Tuning a nanobody against a bacterial deaminase

The target was a bacterial 2-iminobutanoate/2-iminopropanoate deaminase, and the site was a helical surface bordered by loops. The binder was a 117-residue nanobody, numbered here sequentially rather than by an antibody scheme. All structures and binding verdicts were computed, with no experiment behind them.

Target sequence: MKNIKITCKNAPKAIGPYSHAVEASGKLLFVSGQLPVDPKTNKFVARGIVEQTQQALMNAKAILKTAGYELTDICKTTVFLSDIQNFTAMNQVYAEILGEVNPARSAFEVANLPLGALVEIELIASK

Starting nanobody, the first lead: QVQLQESGGGLVQAGGSLRLSCKASGIILRIATNTWYRQAPGKERELVALIDNTGRTYTVDSVKGRFTISRDNVQNTVYLEMNNLKPEDTAVYYCNARDLVTWKKYWGQGTQVTVSS

The two are predicted to dock like this:
Amino acid sequence: MKNIKITCKNAPKAIGPYSHAVEASGKLLFVSGQLPVDPKTNKFVARGIVEQTQQALMNAKAILKTAGYELTDICKTTVFLSDIQNFTAMNQVYAEILGEVNPARSAFEVANLPLGALVEIELIASK
Amino acid sequence: QVQLQESGGGLVQAGGSLRLSCKASGIILRIATNTWYRQAPGKERELVALIDNTGRTYTVDSVKGRFTISRDNVQNTVYLEMNNLKPEDTAVYYCNARDLVTWKKYWGQGTQVTVSS
């Protein structure tokens, strides 16, 4: 079953790598929040926001593949940032990987993340 | 018609410096996120540095302290100042602009940087 992107002309324009809403009716996969831990070494990526966002999304992609899903099946993401000033750099990496998918998205600052991470990303897929 | 034209690449000895330029036409870089990427042979393209519409910059850890991104809003040009170059910096460098009004992205054709030991 195909995810359906919704655009609402009477809502603020979605300027970014996301949709106003995504209607999903397929088999749901819930992916736990991904921290920027390198699966080859099992160690935290102690680098900047670009490298950590890349790792978190790579981990999510690997989990999707294991479950028989693809990035295009993602319907919702939630991005947790330890510092909102990192948003633009996170968003550039996110757009490279998910900008053609455009899931529904929330992104916001939290007080702390596990391991002192700069970013954590959870997502929902449906197909 | 949007065009991004990179220049300033070339062959340089390790420890040397280069300044890359990306001149834009058909897009206003001041209202975009401007990013330099690089791609070494056989490797995935990687983000190197960005500058947003407010002038805030980010530089990845592997080049932090050596590379500096900047923008000249009058010349509509983004720069990448590369110092203390290393052989592992050898790559084709690409300019990218993300228009923050339309969300469209644009790529330059790339400029080769080769750092010999």
């Amino acid at each position: 079953m195909k995810n359906i992107k919704i655009t609402c002309k009477n809502a603020p324009k979605a300027i970014g790598p996301y949709s106003h809403a995504v209607e999903a009716s397929g088999k749901l996969l819930f992916v736990s929040g991904q921290l920027p831990v390198d699966p080859k070494t099992n160690k935290f990526v102690a680098r900047g926001i670009v490298e950590q966002t890349q790792q978190a999304l790579m981990n999510a992609k690997a989990i999707l593949k294991t479950a028989g899903y693809e990035l295009t099946d993602i319907c919702k993401t939630t991005v947790f940032l330890s510092d909102i000033q990192n948003f633009t750099a996170m968003n550039q990496v996110y757009a490279e990987i998910l900008g053609e998918v455009n899931p529904a998205r929330s992104a916001f600052e939290v007080a702390n993340l596990p391991l002192g991470a700069l970013v954590e990303i959870e997502l929902i897929a449906s197909k | 018609q949007v065009q991004l034209q990179e220049s300033g690449g070339g062959l340089v000895q390790a420890g040397g410096s280069l300044r890359l330029s990306c001149k834009a036409s058909g897009i206003i870089l001041r209202i975009a996120t401007n990013t330099w990427y690089r791609q070494a042979p056989g490797k995935e393209r990687e983000l190197v540095a960005l500058i947003d519409n407010t002038g805030r910059t980010y530089t990845v850890d592997s080049v932090k302290g050596r590379f500096t991104i900047s923008r000249d809003n009058v010349q509509n040009t983004v720069y990448l100042e590369m110092n203390n170059l290393k052989p592992e910096d050898t790559a084709v460098y690409y300019c990218n602009a993300r228009d923050l009004v339309t969300w469209k992205k644009y790529w330059g054709q790339g400029t080769q940087v080769t750092v010999s030991s």

Every mutation below was in the binder, and each variant was built on the current lead and compared with it.

Thr33Asn + Thr35Gly changed two CDR1 threonines that grazed the target's Gln92, with Thr33 also near its Thr88. The predicted verdict was a badly impaired binder, with no reliable pose. Asparagine is more polar and glycine leaves a gap, so either could have unsettled this surface.

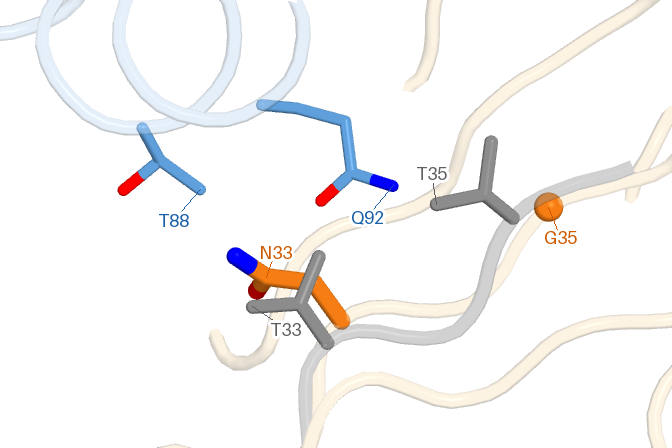
Thr33Asn + Thr35Gly near Thr88 and Gln92, with old side chains gray, new ones orange and target residues blue. The close-ups each come from a single predicted structure, whose polar contacts are dashed; the text counts only contacts that most of the models share.

Asp52Arg + Tyr58Phe altered CDR2. Asp52 rested on the target's Thr88, while Tyr58 covered its Gly48, Ile49, Val50 and Ala89 and hydrogen-bonded to Glu51 and nearby backbone. Honestly, the prediction looked like a big step backward. No dependable pose emerged. The long arginine may have crowded the helix, though the lost tyrosine hydroxyl was not tested separately.

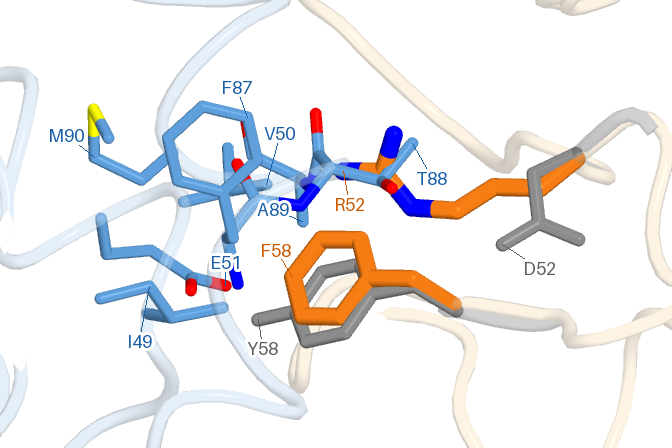
Asp52Arg + Tyr58Phe laid onto the earlier pose, near target Ile49 to Glu51 and Phe87 to Met90.

Ile31Arg + Val101Ser + Lys105Gln replaced residues with no steady contact, apart from Val101 brushing the target's Ile15. Taken together, they appeared to favor predicted binding, and this became the current lead. The new side chains touched little, but binder Arg98 gained a hydrogen bond to the target's Gln92, and binder Trp103 settled against its Asn91. The benefit may have come indirectly, through the seating of CDR3.

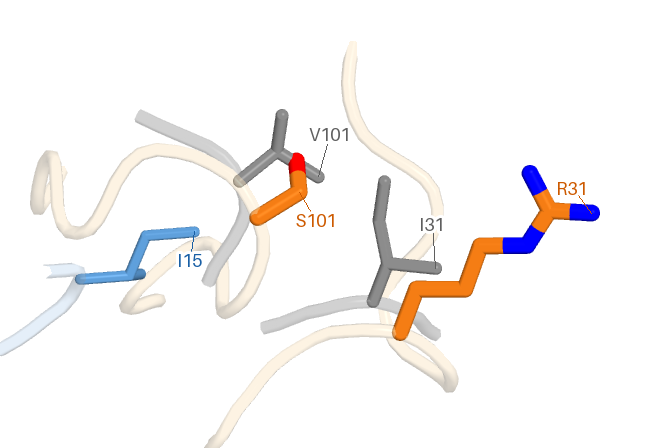
Val101Ser and Ile31Arg, with target Ile15.

Leu50Phe + Tyr58Val + Leu100Asp changed a leucine on the target's Ala89, the broadly engaged tyrosine, and a leucine skimming the target's Ile15. With these, the modelled grip was far worse. Phe50 spread onto the target's Thr88, Val58 reached only Ala89, and Asp100 stayed peripheral. Binder Asp52 lost Thr88, and a hydrogen bond to the target's Gln92 passed from binder Tyr37 to Thr35, suggesting a less favorable seating.

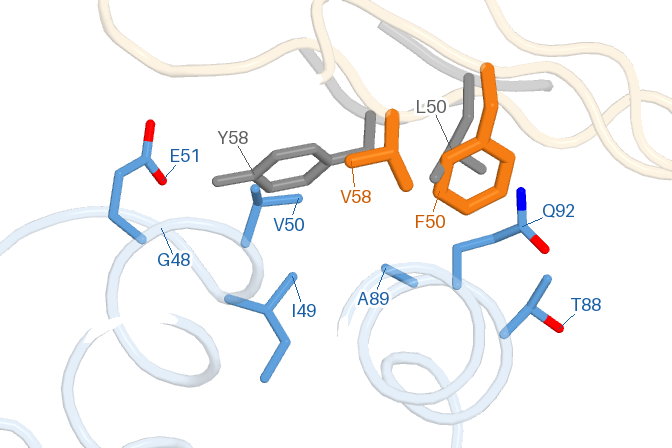
Tyr58Val and Leu50Phe, with target Gly48 to Glu51, Thr88, Ala89 and Gln92.

Asn96Gly + Arg98Leu + Ser101Ala replaced two hydrogen-bond partners of the target's Gln92 and a serine near its Ile15. If these were made, the prediction said, binding would be much worse. The pose became uncertain, plausibly because glycine and leucine side chains cannot hydrogen-bond to a glutamine.

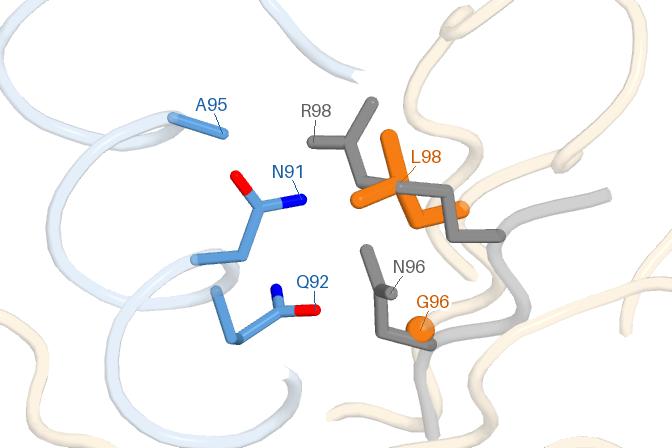
Arg98Leu and Asn96Gly, with target Asn91, Gln92 and Ala95.

Asn53Ser + Thr57Ile + Ser101Arg changed two CDR2 residues without steady contacts, plus that same serine. The computed verdict was a severely impaired binder. It docked differently, with Ser53 hydrogen-bonded to the target's Glu96, Ile57 near its Gln92 and Arg101 near its Lys61. These contacts apparently could not replace the original arrangement.

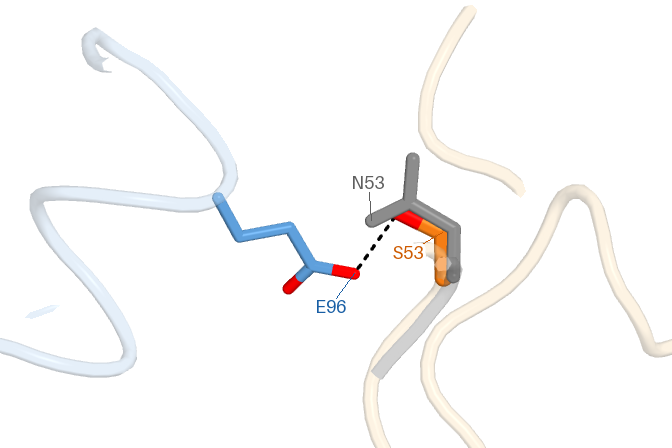
Asn53Ser beside target Glu96, with the old binder laid onto the new pose.

Arg30Ser + Asn53Asp + Tyr58Leu paired two noncontacting positions with the tyrosine bonded to the target's Ile49 backbone and Glu51. This one looked like a predicted improvement and became the current lead. Leu58 touched only the target's Val50, while Ser30 and Asp53 made no steady contact. Binder Leu50 gained packing against the target's Gln92, and binder Tyr37 lost its hydrogen bond to the target's Glu96. The contacts did not explain the gain, but the tyrosine's hydrogen bonds were evidently dispensable here.

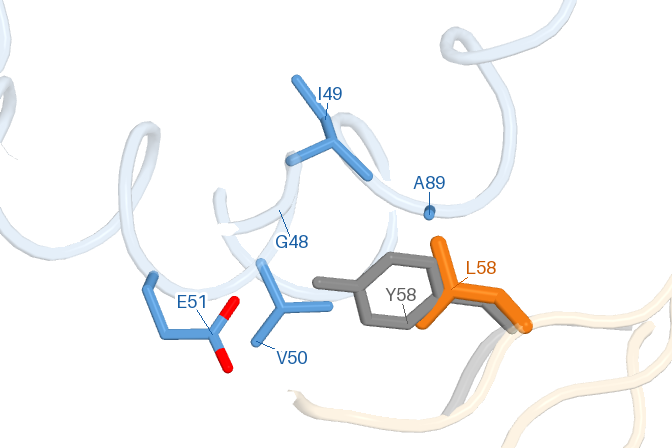
Tyr58Leu, with target Gly48 to Glu51 and Ala89.

Arg56Trp + Arg98Leu replaced one arginine lying against the target's Gln85 and another bonded to its Gln92. As a pair, they appeared to strongly disfavor predicted binding. Trp56 moved onto the target's Thr88, and Leu98 onto its Ala95. Despite new hydrogen bonds elsewhere, binder Thr33 and Asp52 lost Thr88, and binder Asp61 lost the target's Arg47. Hydrophobic side chains probably suited the glutamines poorly, and the bulky indole may have displaced its neighbors.

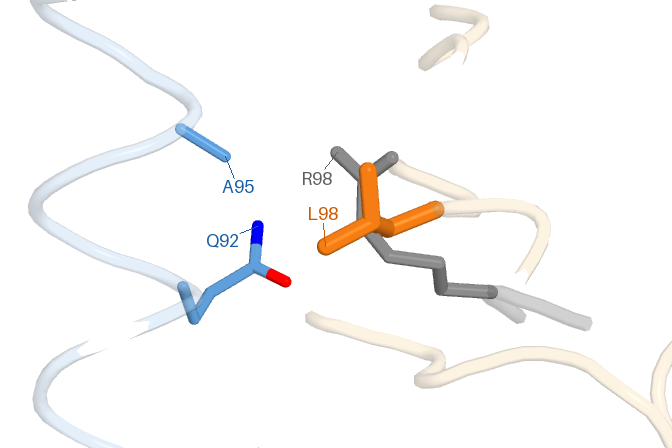
Arg98Leu, with target Gln92 and Ala95.

Thr33Leu + Arg56Thr + Trp103Ala changed residues resting, respectively, on the target's Thr88, its Gln85, and its Gly16, Pro17 and Asn91. The predicted grip was much poorer, and no convincing pose remained. Alanine cannot cover a proline as a flat indole does, although the other mutations could also have been responsible.

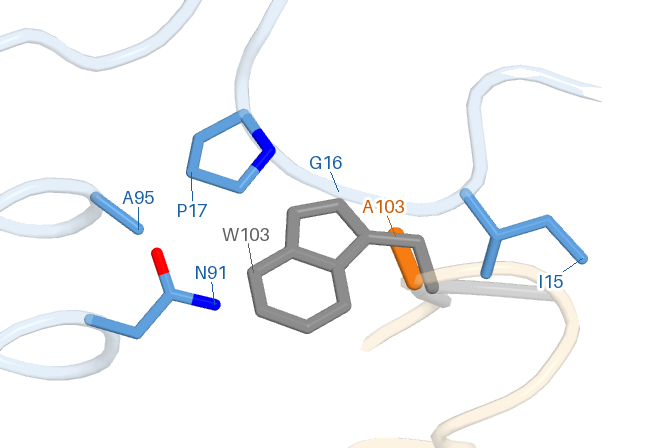
Trp103Ala laid onto the earlier pose, with target Ile15 to Pro17, Asn91 and Ala95.

Thr57Ala + Leu58Tyr changed a noncontacting threonine and the leucine on the target's Val50. With this pair made, the binder was expected to bind about equally well, so the current lead stayed. Tyr58 recovered the target's Gly48, Ile49 and the Glu51 hydrogen bond, but binder Leu50 and Asn96 lost their contacts with the target's Gln92. Gains at one end may have offset losses in the middle.

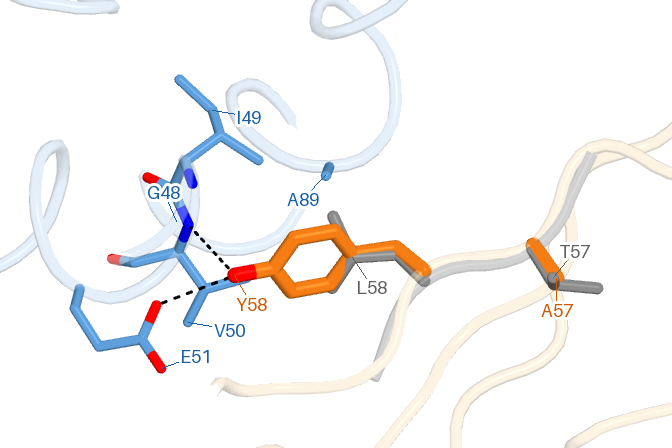
Leu58Tyr + Thr57Ala, with target Gly48 to Glu51 and Ala89.

Ser101Tyr + Thr102Val replaced two small polar residues at the edge of the target's Ile15. The predicted verdict was an impaired binder. Tyr101 only brushed the target's Lys13 and Ile15, and Val102 lost contact, although binder Tyr37 regained its bond to the target's Glu96. The mutations seemed to add hydrophobic surface without burying it.

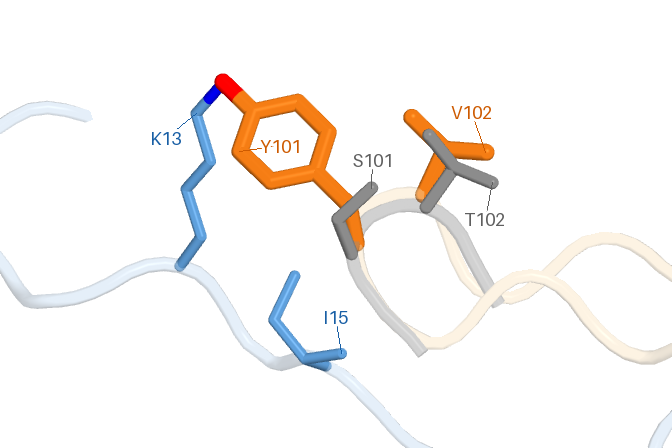
Ser101Tyr + Thr102Val, with target Lys13 and Ile15.

Leu58Val + Ser101Tyr + Trp103Arg changed the leucine on the target's Val50, the serine near its Ile15 and the tryptophan over its Pro17. Frankly, this looked like a large predicted setback. Val58 touched the target's Ala89 instead, and Tyr101 stayed marginal. Arg103 lay on the target's Ile15 and Gly16 and bonded to the Gly16 and Tyr18 backbone, but abandoned Pro17 and Asn91. The added hydrogen bonds probably did not repay the lost packing.

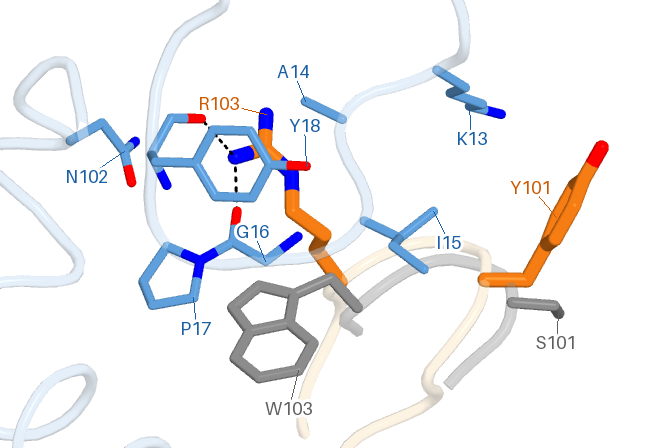
Trp103Arg and Ser101Tyr, with target Lys13 to Tyr18 and Asn102.

Arg56Phe + Ser101Thr + Trp103Arg altered the binder's contacts with the target's Gln85, Ile15 and Pro17 regions, respectively. As a set, they appeared highly unfavorable to predicted binding. No trustworthy pose was found, perhaps because two separate supports were lost at once.

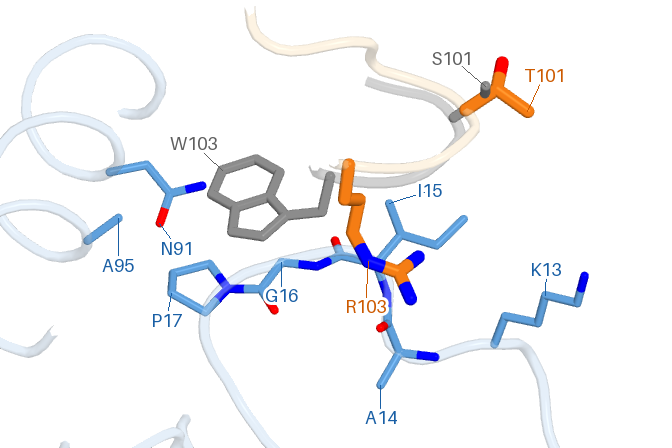
Trp103Arg and Ser101Thr laid onto the earlier pose, with target Lys13 to Pro17, Asn91 and Ala95.

Thr33Asn + Thr102Leu changed threonines resting on the target's Thr88 and grazing its Ile15. The modelled grip was far weaker, with no settled pose. Asn33 had now accompanied this result twice, hinting that the spot preferred a compact, branched side chain, though it was never tested alone.

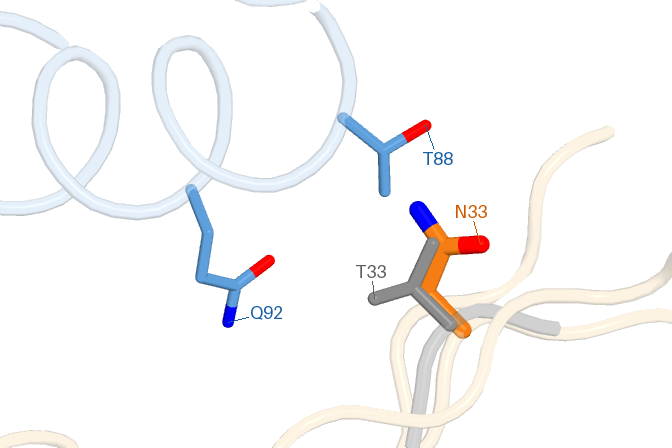
Thr33Asn, with target Thr88 and Gln92.

Thr33Val + Asp52Thr + Leu100Pro replaced two residues on the target's Thr88 and the leucine near its Ile15. If these were made, binding was predicted to be worse. All three kept their contacts, while binder Leu50 lost the target's Gln92 and binder Tyr37 regained its bond to the target's Glu96. Valine's threonine-like shape may have preserved the pose, but the contacts did not clearly explain the decline.

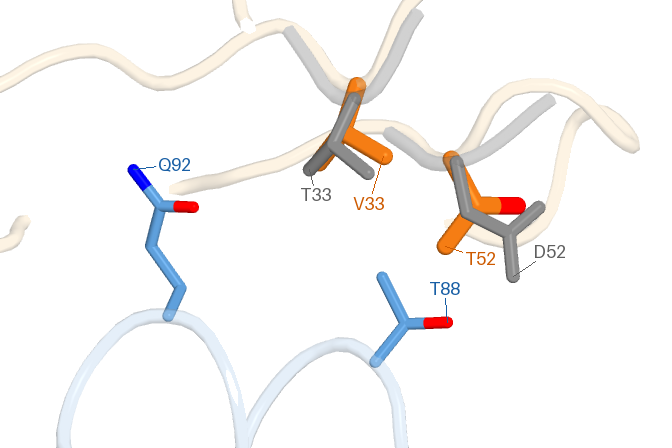
Thr33Val and Asp52Thr, with target Thr88 and Gln92.

Thr57Pro + Leu100Ile changed a threonine without steady contact and that same peripheral leucine. The computed verdict was an improved binder, which became the current lead. Pro57 made no steady contact and Ile100 only skimmed the target's Ile15. Both restrict backbone motion and might have steadied their loops, but the contacts offered no explanation.

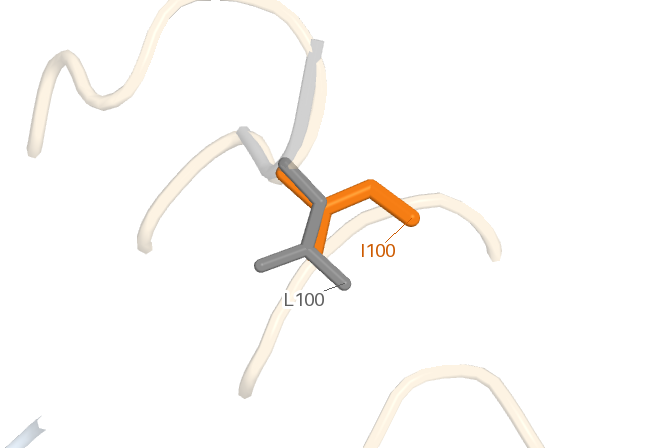
Leu100Ile, with no target residue close enough to be drawn.

That design was the best overall, predicted to be far better than the start and to have a confident interface. It carried Arg30Ser + Ile31Arg + Asn53Asp + Thr57Pro + Tyr58Leu + Leu100Ile + Val101Ser + Lys105Gln.

Final sequence: QVQLQESGGGLVQAGGSLRLSCKASGIILSRATNTWYRQAPGKERELVALIDDTGRPLTVDSVKGRFTISRDNVQNTVYLEMNNLKPEDTAVYYCNARDISTWKQYWGQGTQVTVSS

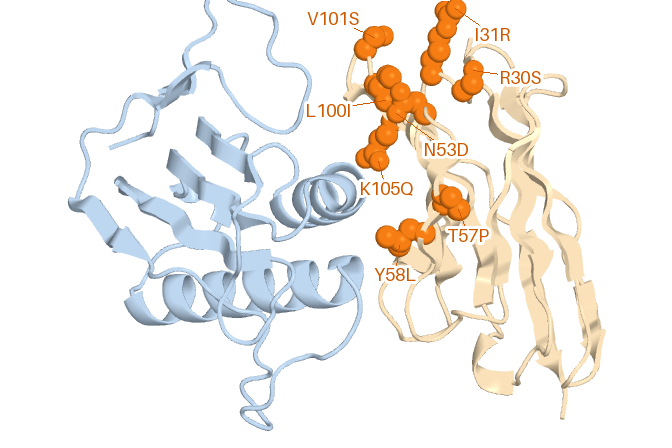
The final complex, with the target pale blue, the binder pale orange and side chains that differ from the start as orange spheres.

The predictions favored polar partners for the target's Gln92, supplied by binder Tyr37, Asn96 and Arg98, with Leu50 packed alongside. They favored compact Thr33 and Asp52 against the target's Thr88, long polar Arg56 on its Gln85, and aromatic Trp103 over its Gly16, Pro17 and Asn91. Binder Leu47 and Val60 gave the target's Val50 a hydrophobic cover, and binder Asp61 met its Arg47 and Glu51, although these three were never varied. Binder position 58 accepted leucine or tyrosine.

Since mutations always came in groups, the warnings are inferences. The predictions argued against extra bulk around the target's Thr88, hydrophobic replacements for binder Arg56 and Arg98, loss of Trp103, valine at binder position 58 and large side chains at 101. They favored keeping the central contacts and adjusting the edges.